# Mutating a minibinder against an HNH endonuclease

The binder covers two neighbouring surfaces of its target, an HNH endonuclease from Phyllobacteriaceae. One is a long strand near the target's C-terminus, which pairs with the binder's first strand. The other is a patch of aromatic, aliphatic and charged residues facing the binder's first helix.

Target sequence: MPETYAPKRRDYPLSNLNDGRRLVRIQCRYCKRLHNYFPDDLIQIFGDVDVDSLAHRMKCENGKDHGTLNVEAFSPTGREAVGLRIRRLIAIKINRVPIWRE

Starting binder, 86 residues: SIYMKINIEIIWEDSVSFSEVRAALNLAMRVKKEEKAIEVTATIPAKKISKKTLKKAAKLFKKNGASYKLKKNKITFTLKADDDHQ

Predicted structure:
Amino acid sequence: MPETYAPKRRDYPLSNLNDGRRLVRIQCRYCKRLHNYFPDDLIQIFGDVDVDSLAHRMKCENGKDHGTLNVEAFSPTGREAVGLRIRRLIAIKINRVPIWRE
Amino acid sequence: SIYMKINIEIIWEDSVSFSEVRAALNLAMRVKKEEKAIEVTATIPAKKISKKTLKKAAKLFKKNGASYKLKKNKITFTLKADDDHQ
């Protein structure tokens, strides 16, 4: 028996943005603080989650009552691309230390 | 049985915001669960971390049962295997 066709909420994963060289803009609606990210950097942190879910996974630095963040996928073009600042994830380094027990 | 301790270093360019501190905690929790680690220690170096972000980070880590050390140029926190069973 197939599952009922319930509306899927996860139809825009971060990995889809790479095909169009799009970025993720995350902005507080109240204080207007804004950060741009590469999708691959966010995937390293959150996994290949739906783009819209980032609004609940991240919070504004300036206020706990600022509500959910505005999350937008965009392609930087023209004047918008000039001087665009992107928050870069430089590295995630993982060291695994196994401990053996008899 | 094999028990795993994991150390993570998460390096962002320049400074780090509170949103990125929350992201690091989520990563550490995801890694701990997926790897079935008894301990995950995460370090977030940065050129400068605001006092506001450090204060919010302390509250976040306390709420989630993480131990931590906070400096203007580095946040360290640890998630351990629970003897708490909470």
């Amino acid at each position: 028996m197939p599952e009922t066709y319930a509306p899927k909420r996860r139809d825009y994963p971060l990995s889809n943005l790479n095909d169009g060289r799009r970025l993720v803009r995350i902005q507080c609606r109240y204080c207007k603080r804004l950060h741009n990210y590469f999708p691959d950097d966010l995937i390293q942190i959150f996994g290949d989650v739906d783009v819209d879910s980032l609004a609940h996974r991240m919070k504004c630095e300036n206020g706990k009552d600022h509500g959910t963040l505005n999350v937008e996928a965009f392609s930087p073009t023209g004047r918008e691309a000039v001087g665009l600042r992107i928050r870069r994830l430089i590295a995630i380094k993982i060291n695994r230390v196994p401990i053996w027990r008899e | 049985s094999i028990y795993m301790k994991i150390n993570i270093e998460i390096i962002w360019e320049d400074s780090v915001s509170f949103s990125e501190v929350r992201a690091a905690l989520n990563l550490a929790m995801r890694v701990k669960k997926e790897e079935k680690a008894i301990e995950v220690t995460a370090t977030i170096p940065a050129k400068k971390i605001s006092k506001k972000t450090l204060k919010k980070a302390a509250k976040l880590f306390k709420k989630n049962g993480a131990s931590y050390k906070l400096k203007k140029n580095k946040i360290t926190f640890t998630l351990k295997a629970d003897d708490d069973h909470q």

The structures described here are computed, and every gain, loss or tie is likewise an estimate, not a measurement. All mutations are in the binder, and each candidate is made from and compared with the current lead, the best design so far.

## Asn7Thr and Glu13Tyr

Q: What happens with Asn7Thr in the first strand and Glu13Tyr in the following loop?

A: The candidate ranks about the same, so the starting design remains the current lead. Position 7 keeps its backbone hydrogen bond to target Asn95. Tyr13, like the glutamate, bonds through its backbone to target Arg87 and Arg88 and rests against Arg88 and Ile90. Reliance on backbone bonds may explain the tolerance.

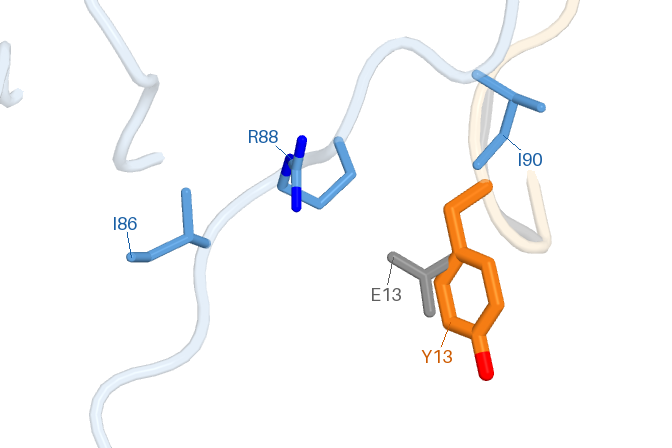
Glu13Tyr, with the old side chain in gray, the new one in orange, and target Ile86, Arg88 and Ile90 in blue. Only one of the repeated predictions is pictured each time, with dashes for its possible hydrogen bonds; some don't hold up in repeat predictions, and the text doesn't count them.

## Asp14Ser

Q: Does removing a loop charge with Asp14Ser matter?

A: The ranking hardly moves, and the mutation is not kept. Aspartate only grazes target Arg85, and serine only grazes target Arg87 and Arg88, suggesting a peripheral position.

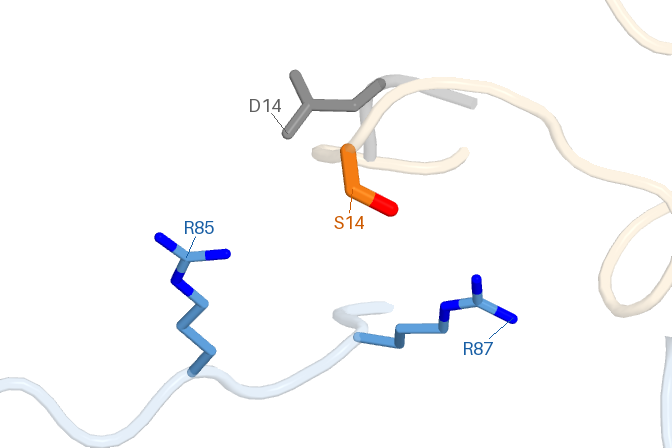
Asp14Ser beside target Arg85 and Arg87.

## Ala23Glu

Q: How does Ala23Glu, in the first helix, fare?

A: It ranks lower and is dropped. Alanine sits against target Phe46, while the mutant has no reliably predicted binding arrangement. A longer, charged side chain probably fits poorly against this aromatic surface.

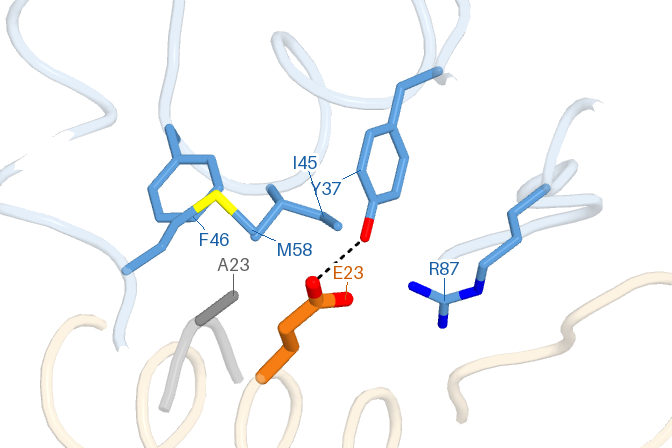
Ala23Glu with target Tyr37, Ile45, Phe46, Met58 and Arg87.

## Lys5Pro and Lys56Asp

Q: What follows from Lys5Pro in the first strand plus Lys56Asp in the second helix?

A: The pair is expected to reduce affinity greatly and is discarded. In the current lead, Lys5 pairs its backbone with target Val97 and lies against Ile99, while Lys56 contacts target Glu61 and bonds to its backbone. The mutant cannot be placed with confidence. Proline lacks the amide hydrogen used in strand pairing, and aspartate could repel target Glu61, so either may be responsible.

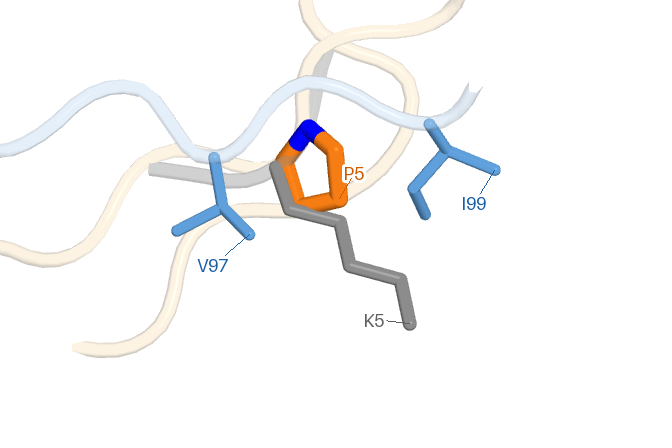
Lys5Pro opposite target Val97 and Ile99.

## Ser17Thr and Ile38Leu

Q: What do the conservative loop mutations Ser17Thr and Ile38Leu do?

A: This candidate ranks higher and becomes the current lead. Ser17 lightly touches target His35, Glu61 and Arg87, and threonine also brushes target Tyr37. Neither residue at binder position 38 makes lasting contact. Threonine's extra methyl may improve the fit, but the two effects cannot be separated.

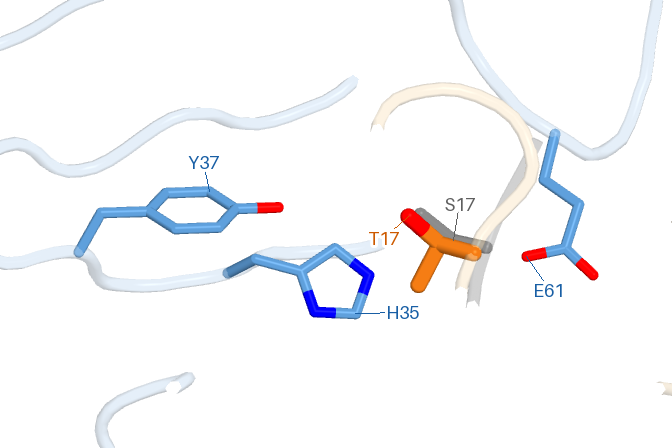
Ser17Thr near target His35, Tyr37 and Glu61.

## Ile10Met and Leu27Ser

Q: How does the binder respond to Ile10Met in the first strand with Leu27Ser in the first helix?

A: It ranks far worse, and neither is kept. Ile10 only skims target Ile45, Leu89, Ala91 and Ile92, whereas Leu27 nestles against target Ile45 and Ile92. No dependable complex emerges for the mutant. Losing that hydrophobic contact to a small polar serine is a plausible cause, though methionine may contribute.

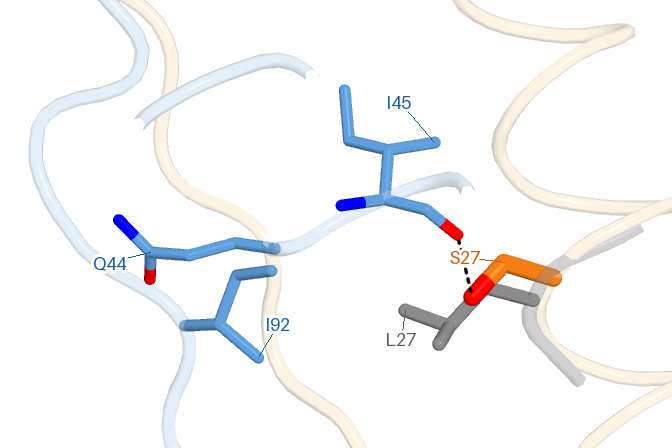
Leu27Ser with target Gln44, Ile45 and Ile92.

## Glu20Asp

Q: What is the effect of Glu20Asp, which shortens an acidic side chain in the first helix?

A: Predicted affinity falls sharply, so glutamate stays. Glu20 lies against target Tyr37, hydrogen bonds to it and forms a salt bridge with target Arg87. With aspartate, the binder's placement is uncertain. Since the charge is unchanged, reach and geometry seem to matter.

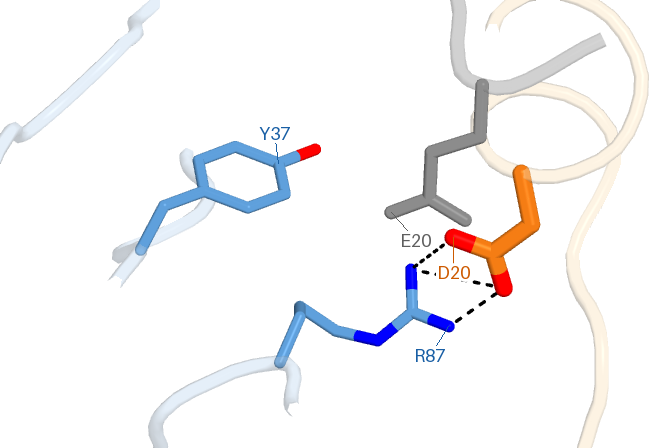
Glu20Asp beside target Tyr37 and Arg87.

## Lys5Leu and Trp12Asp

Q: Where do Lys5Leu and Trp12Asp, both in the first strand, leave the design?

A: It ranks far lower, and the current lead stands. Lys5 contacts target Val97 and Ile99, and Trp12 fits among target Tyr37, Ile45, Arg88 and Leu89. The mutant yields no trustworthy arrangement. Leucine can still pair through its backbone, so suspicion falls on replacing the large ring with a small acid, although that mutation is not tested alone.

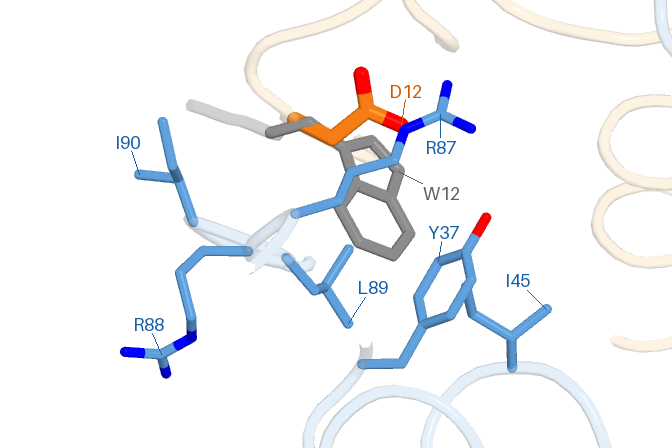
Trp12Asp among target Tyr37, Ile45 and Arg87 through Ile90.

## Lys56Asn

Q: How does Lys56Asn, in the second helix, compare?

A: It is expected to enhance affinity and joins the current lead. Lysine hydrogen bonds to the backbone of target Cys60 and Glu61, while asparagine bonds only to that of Glu61. These contacts do not explain the gain.

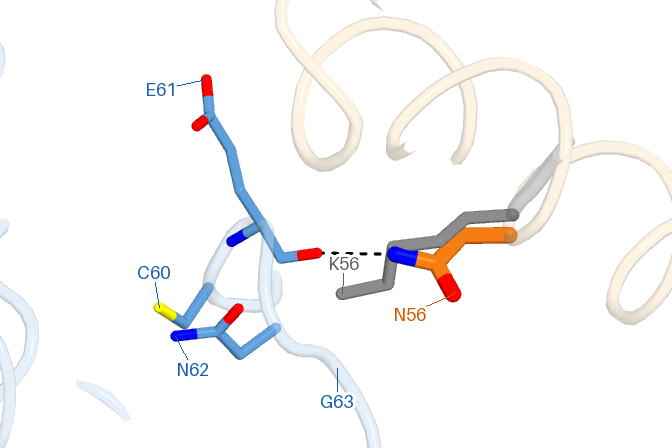
Lys56Asn near target Cys60, Glu61, Asn62 and Gly63.

## Ile11Lys

Q: What comes of adding a charge to the first strand with Ile11Lys?

A: The ranking is essentially unchanged, and isoleucine stays. Lysine preserves the backbone bonds to target Ile90 and Ala91 and still leans on Ile90. Contact with target Lys93 is lost, as is that between binder Leu27 and target Ile92, apparently at little cost.

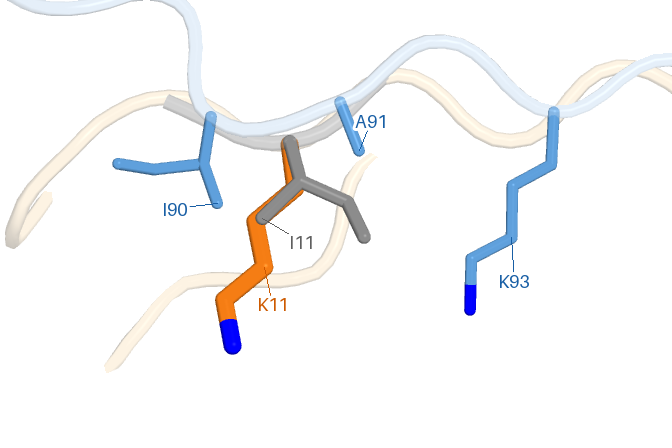
Ile11Lys with target Ile90, Ala91 and Lys93.

## Glu9Gln and Glu35Asp

Q: Do Glu9Gln in the first strand and Glu35Asp in the first helix shift the ranking?

A: The candidate roughly ties with the current lead and is not adopted. Gln9 keeps the backbone pairing with target Lys93, and Asp35 keeps the salt bridge to target Arg96, though binder Ile11 no longer rests on Lys93. Unlike position 20, position 35 appears to tolerate a shorter acid.

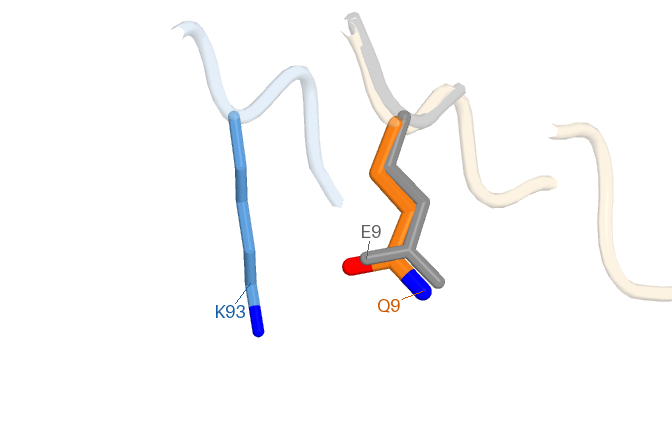
Glu9Gln opposite target Lys93.

## Lys5Tyr and Ile6Asn

Q: What results from the adjacent strand mutations Lys5Tyr and Ile6Asn?

A: Together they rank far worse and are set aside. Tyr5 retains lysine's contacts with target Val97 and Ile99, and binder Ile2 gains one with target Pro98. However, Ile6 presses against target Arg96, whereas Asn6 only brushes target Ile94, Asn95 and Arg96. That loss and asparagine's weaker preference for strands may explain the drop, but tyrosine cannot be excluded.

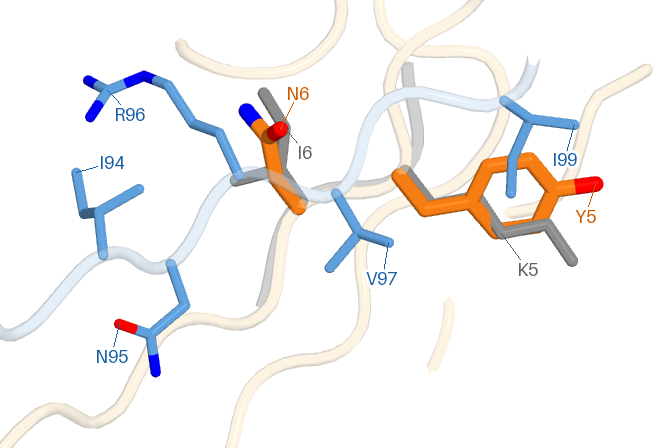
Lys5Tyr and Ile6Asn along target Ile94 through Val97 and Ile99.

## Glu20Ala and Glu35Asp

Q: How do Glu20Ala and Glu35Asp perform together in the first helix?

A: A large loss of affinity is predicted, and both are rejected. The mutant complex is uncertain, but alanine cannot reproduce glutamate's polar bonds to target Tyr37 and Arg87. Glu35Asp keeps its bridge to target Arg96 in the earlier, neutral pair, making Glu20Ala the likelier cause.

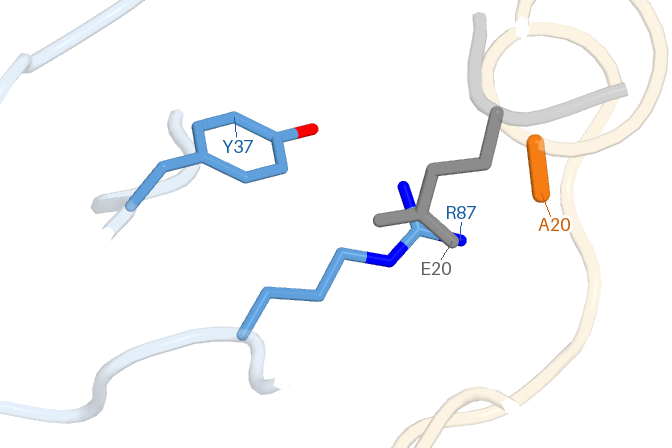
Glu20Ala with target Tyr37 and Arg87.

## Ile6Thr and Trp12Tyr

Q: What about Ile6Thr and Trp12Tyr, which keep a branched and an aromatic residue in the first strand?

A: The candidate ranks far lower and goes no further. It has no credible modelled complex. The smaller side chains may weaken both the contact of position 6 with target Arg96 and the fit of position 12 among target Tyr37, Ile45, Arg88 and Leu89.

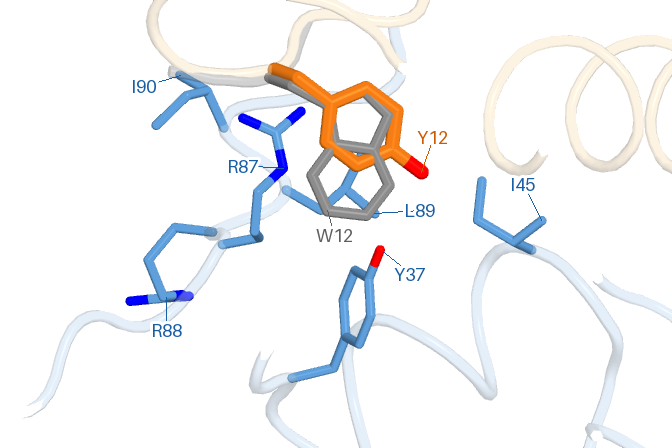
Trp12Tyr among target Tyr37, Ile45 and Arg87 through Ile90.

## Arg22Lys

Q: Does Arg22Lys, which keeps a positive charge in the first helix, make a difference?

A: It ranks better and is carried forward. Both side chains hydrogen bond to the backbone of target Arg57 and lie along target Lys59, so the contacts leave the improvement unexplained.

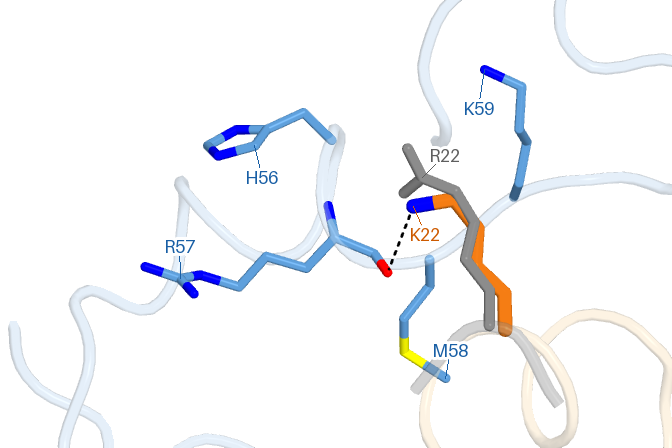
Arg22Lys beside target His56, Arg57, Met58 and Lys59.

## Glu20Phe

Q: What happens when Glu20Phe puts an aromatic ring in the first helix?

A: The mutation is expected to reduce affinity substantially and is not retained. Phenylalanine contacts target Tyr37, Met58 and Arg87, but without glutamate's hydrogen bond or salt bridge. Binder Thr17 settles against target Glu61, yet binder Glu13 and Ser15 lose their bonds to target Arg87, and binder Lys22 loses its bond to target Arg57. Nonpolar bulk seems unable to replace this polar network.

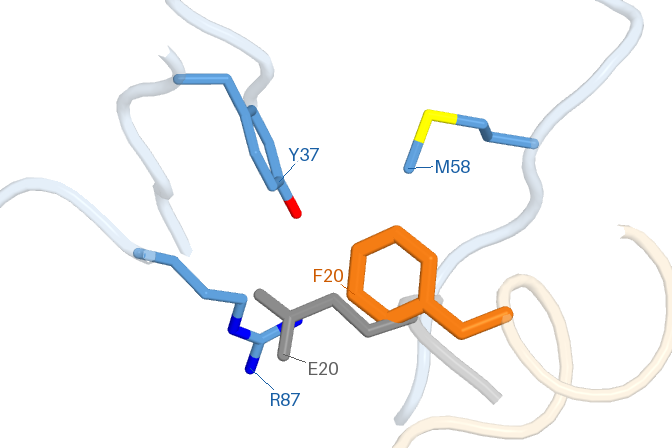
Glu20Phe with target Tyr37, Met58 and Arg87.

## Met4Leu and Asn26Asp

Q: How does Met4Leu in the first strand fare alongside Asn26Asp in the first helix?

A: The pair ranks higher, and both are kept. Met4 touches target Arg96, Val97 and Pro98, while leucine retains only Arg96. Asn26 rests on target Phe46 and bonds to the backbone of target Arg57, whereas aspartate merely grazes both. The thinner contacts do not account for the gain. Attraction between aspartate and that arginine is possible, but neither mutation is tested alone.

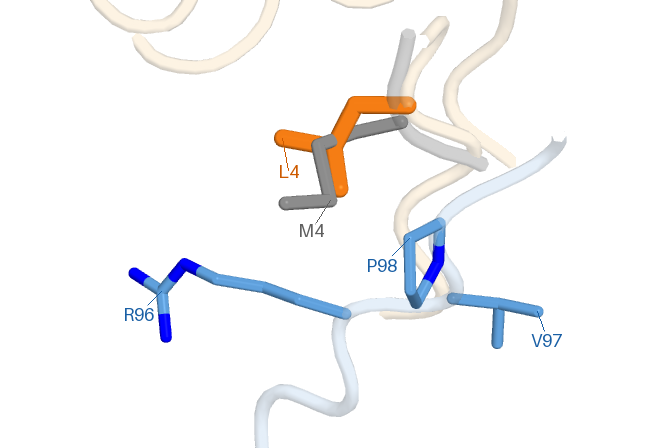
Met4Leu beside target Arg96, Val97 and Pro98.

## The final design

The best design overall carries Met4Leu, Ser17Thr, Arg22Lys, Asn26Asp, Ile38Leu and Lys56Asn. It ranks far higher than the start, and its interface is predicted with confidence.

Final sequence: SIYLKINIEIIWEDSVTFSEVKAALDLAMRVKKEEKALEVTATIPAKKISKKTLKNAAKLFKKNGASYKLKKNKITFTLKADDDHQ

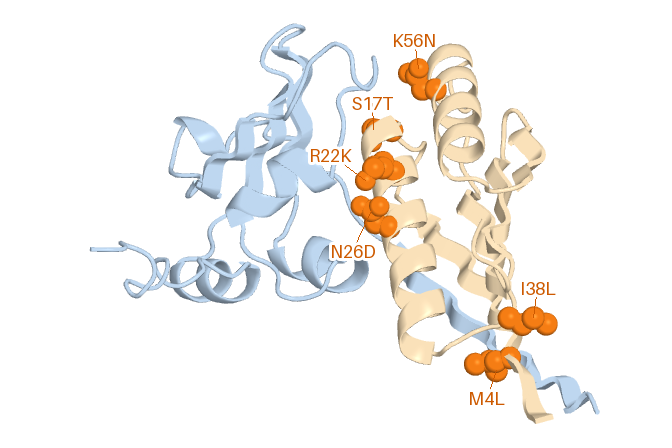
The final complex, with the target in pale blue, the binder in pale orange and side chains that differ from the start as orange spheres.

## What this target wants from a binder

The predictions favor a binder whose first strand and following loop pair, backbone to backbone, along target Arg88 to Arg101. Binder positions 7, 9, 11 and 13 accept the substitutions tried while keeping that pairing.

The clearest side-chain preference is glutamate at binder position 20, linking target Tyr37 and Arg87. A small residue at 23 also appears to suit target Phe46. Paired mutations suggest, less firmly, keeping binder Trp12 against target Tyr37 and Ile45, binder Leu27 against target Ile45 and Ile92, and binder Ile6 against target Arg96.

Around this core, the predictions favor Lys22 and Asn56 in the binder, along with the pairs Thr17 with Leu38 and Leu4 with Asp26. They disfavor shortening or neutralizing the acid at 20 and placing glutamate at 23. Proline in the pairing strand and smaller, more polar residues at 6, 12 and 27 are probably also best avoided.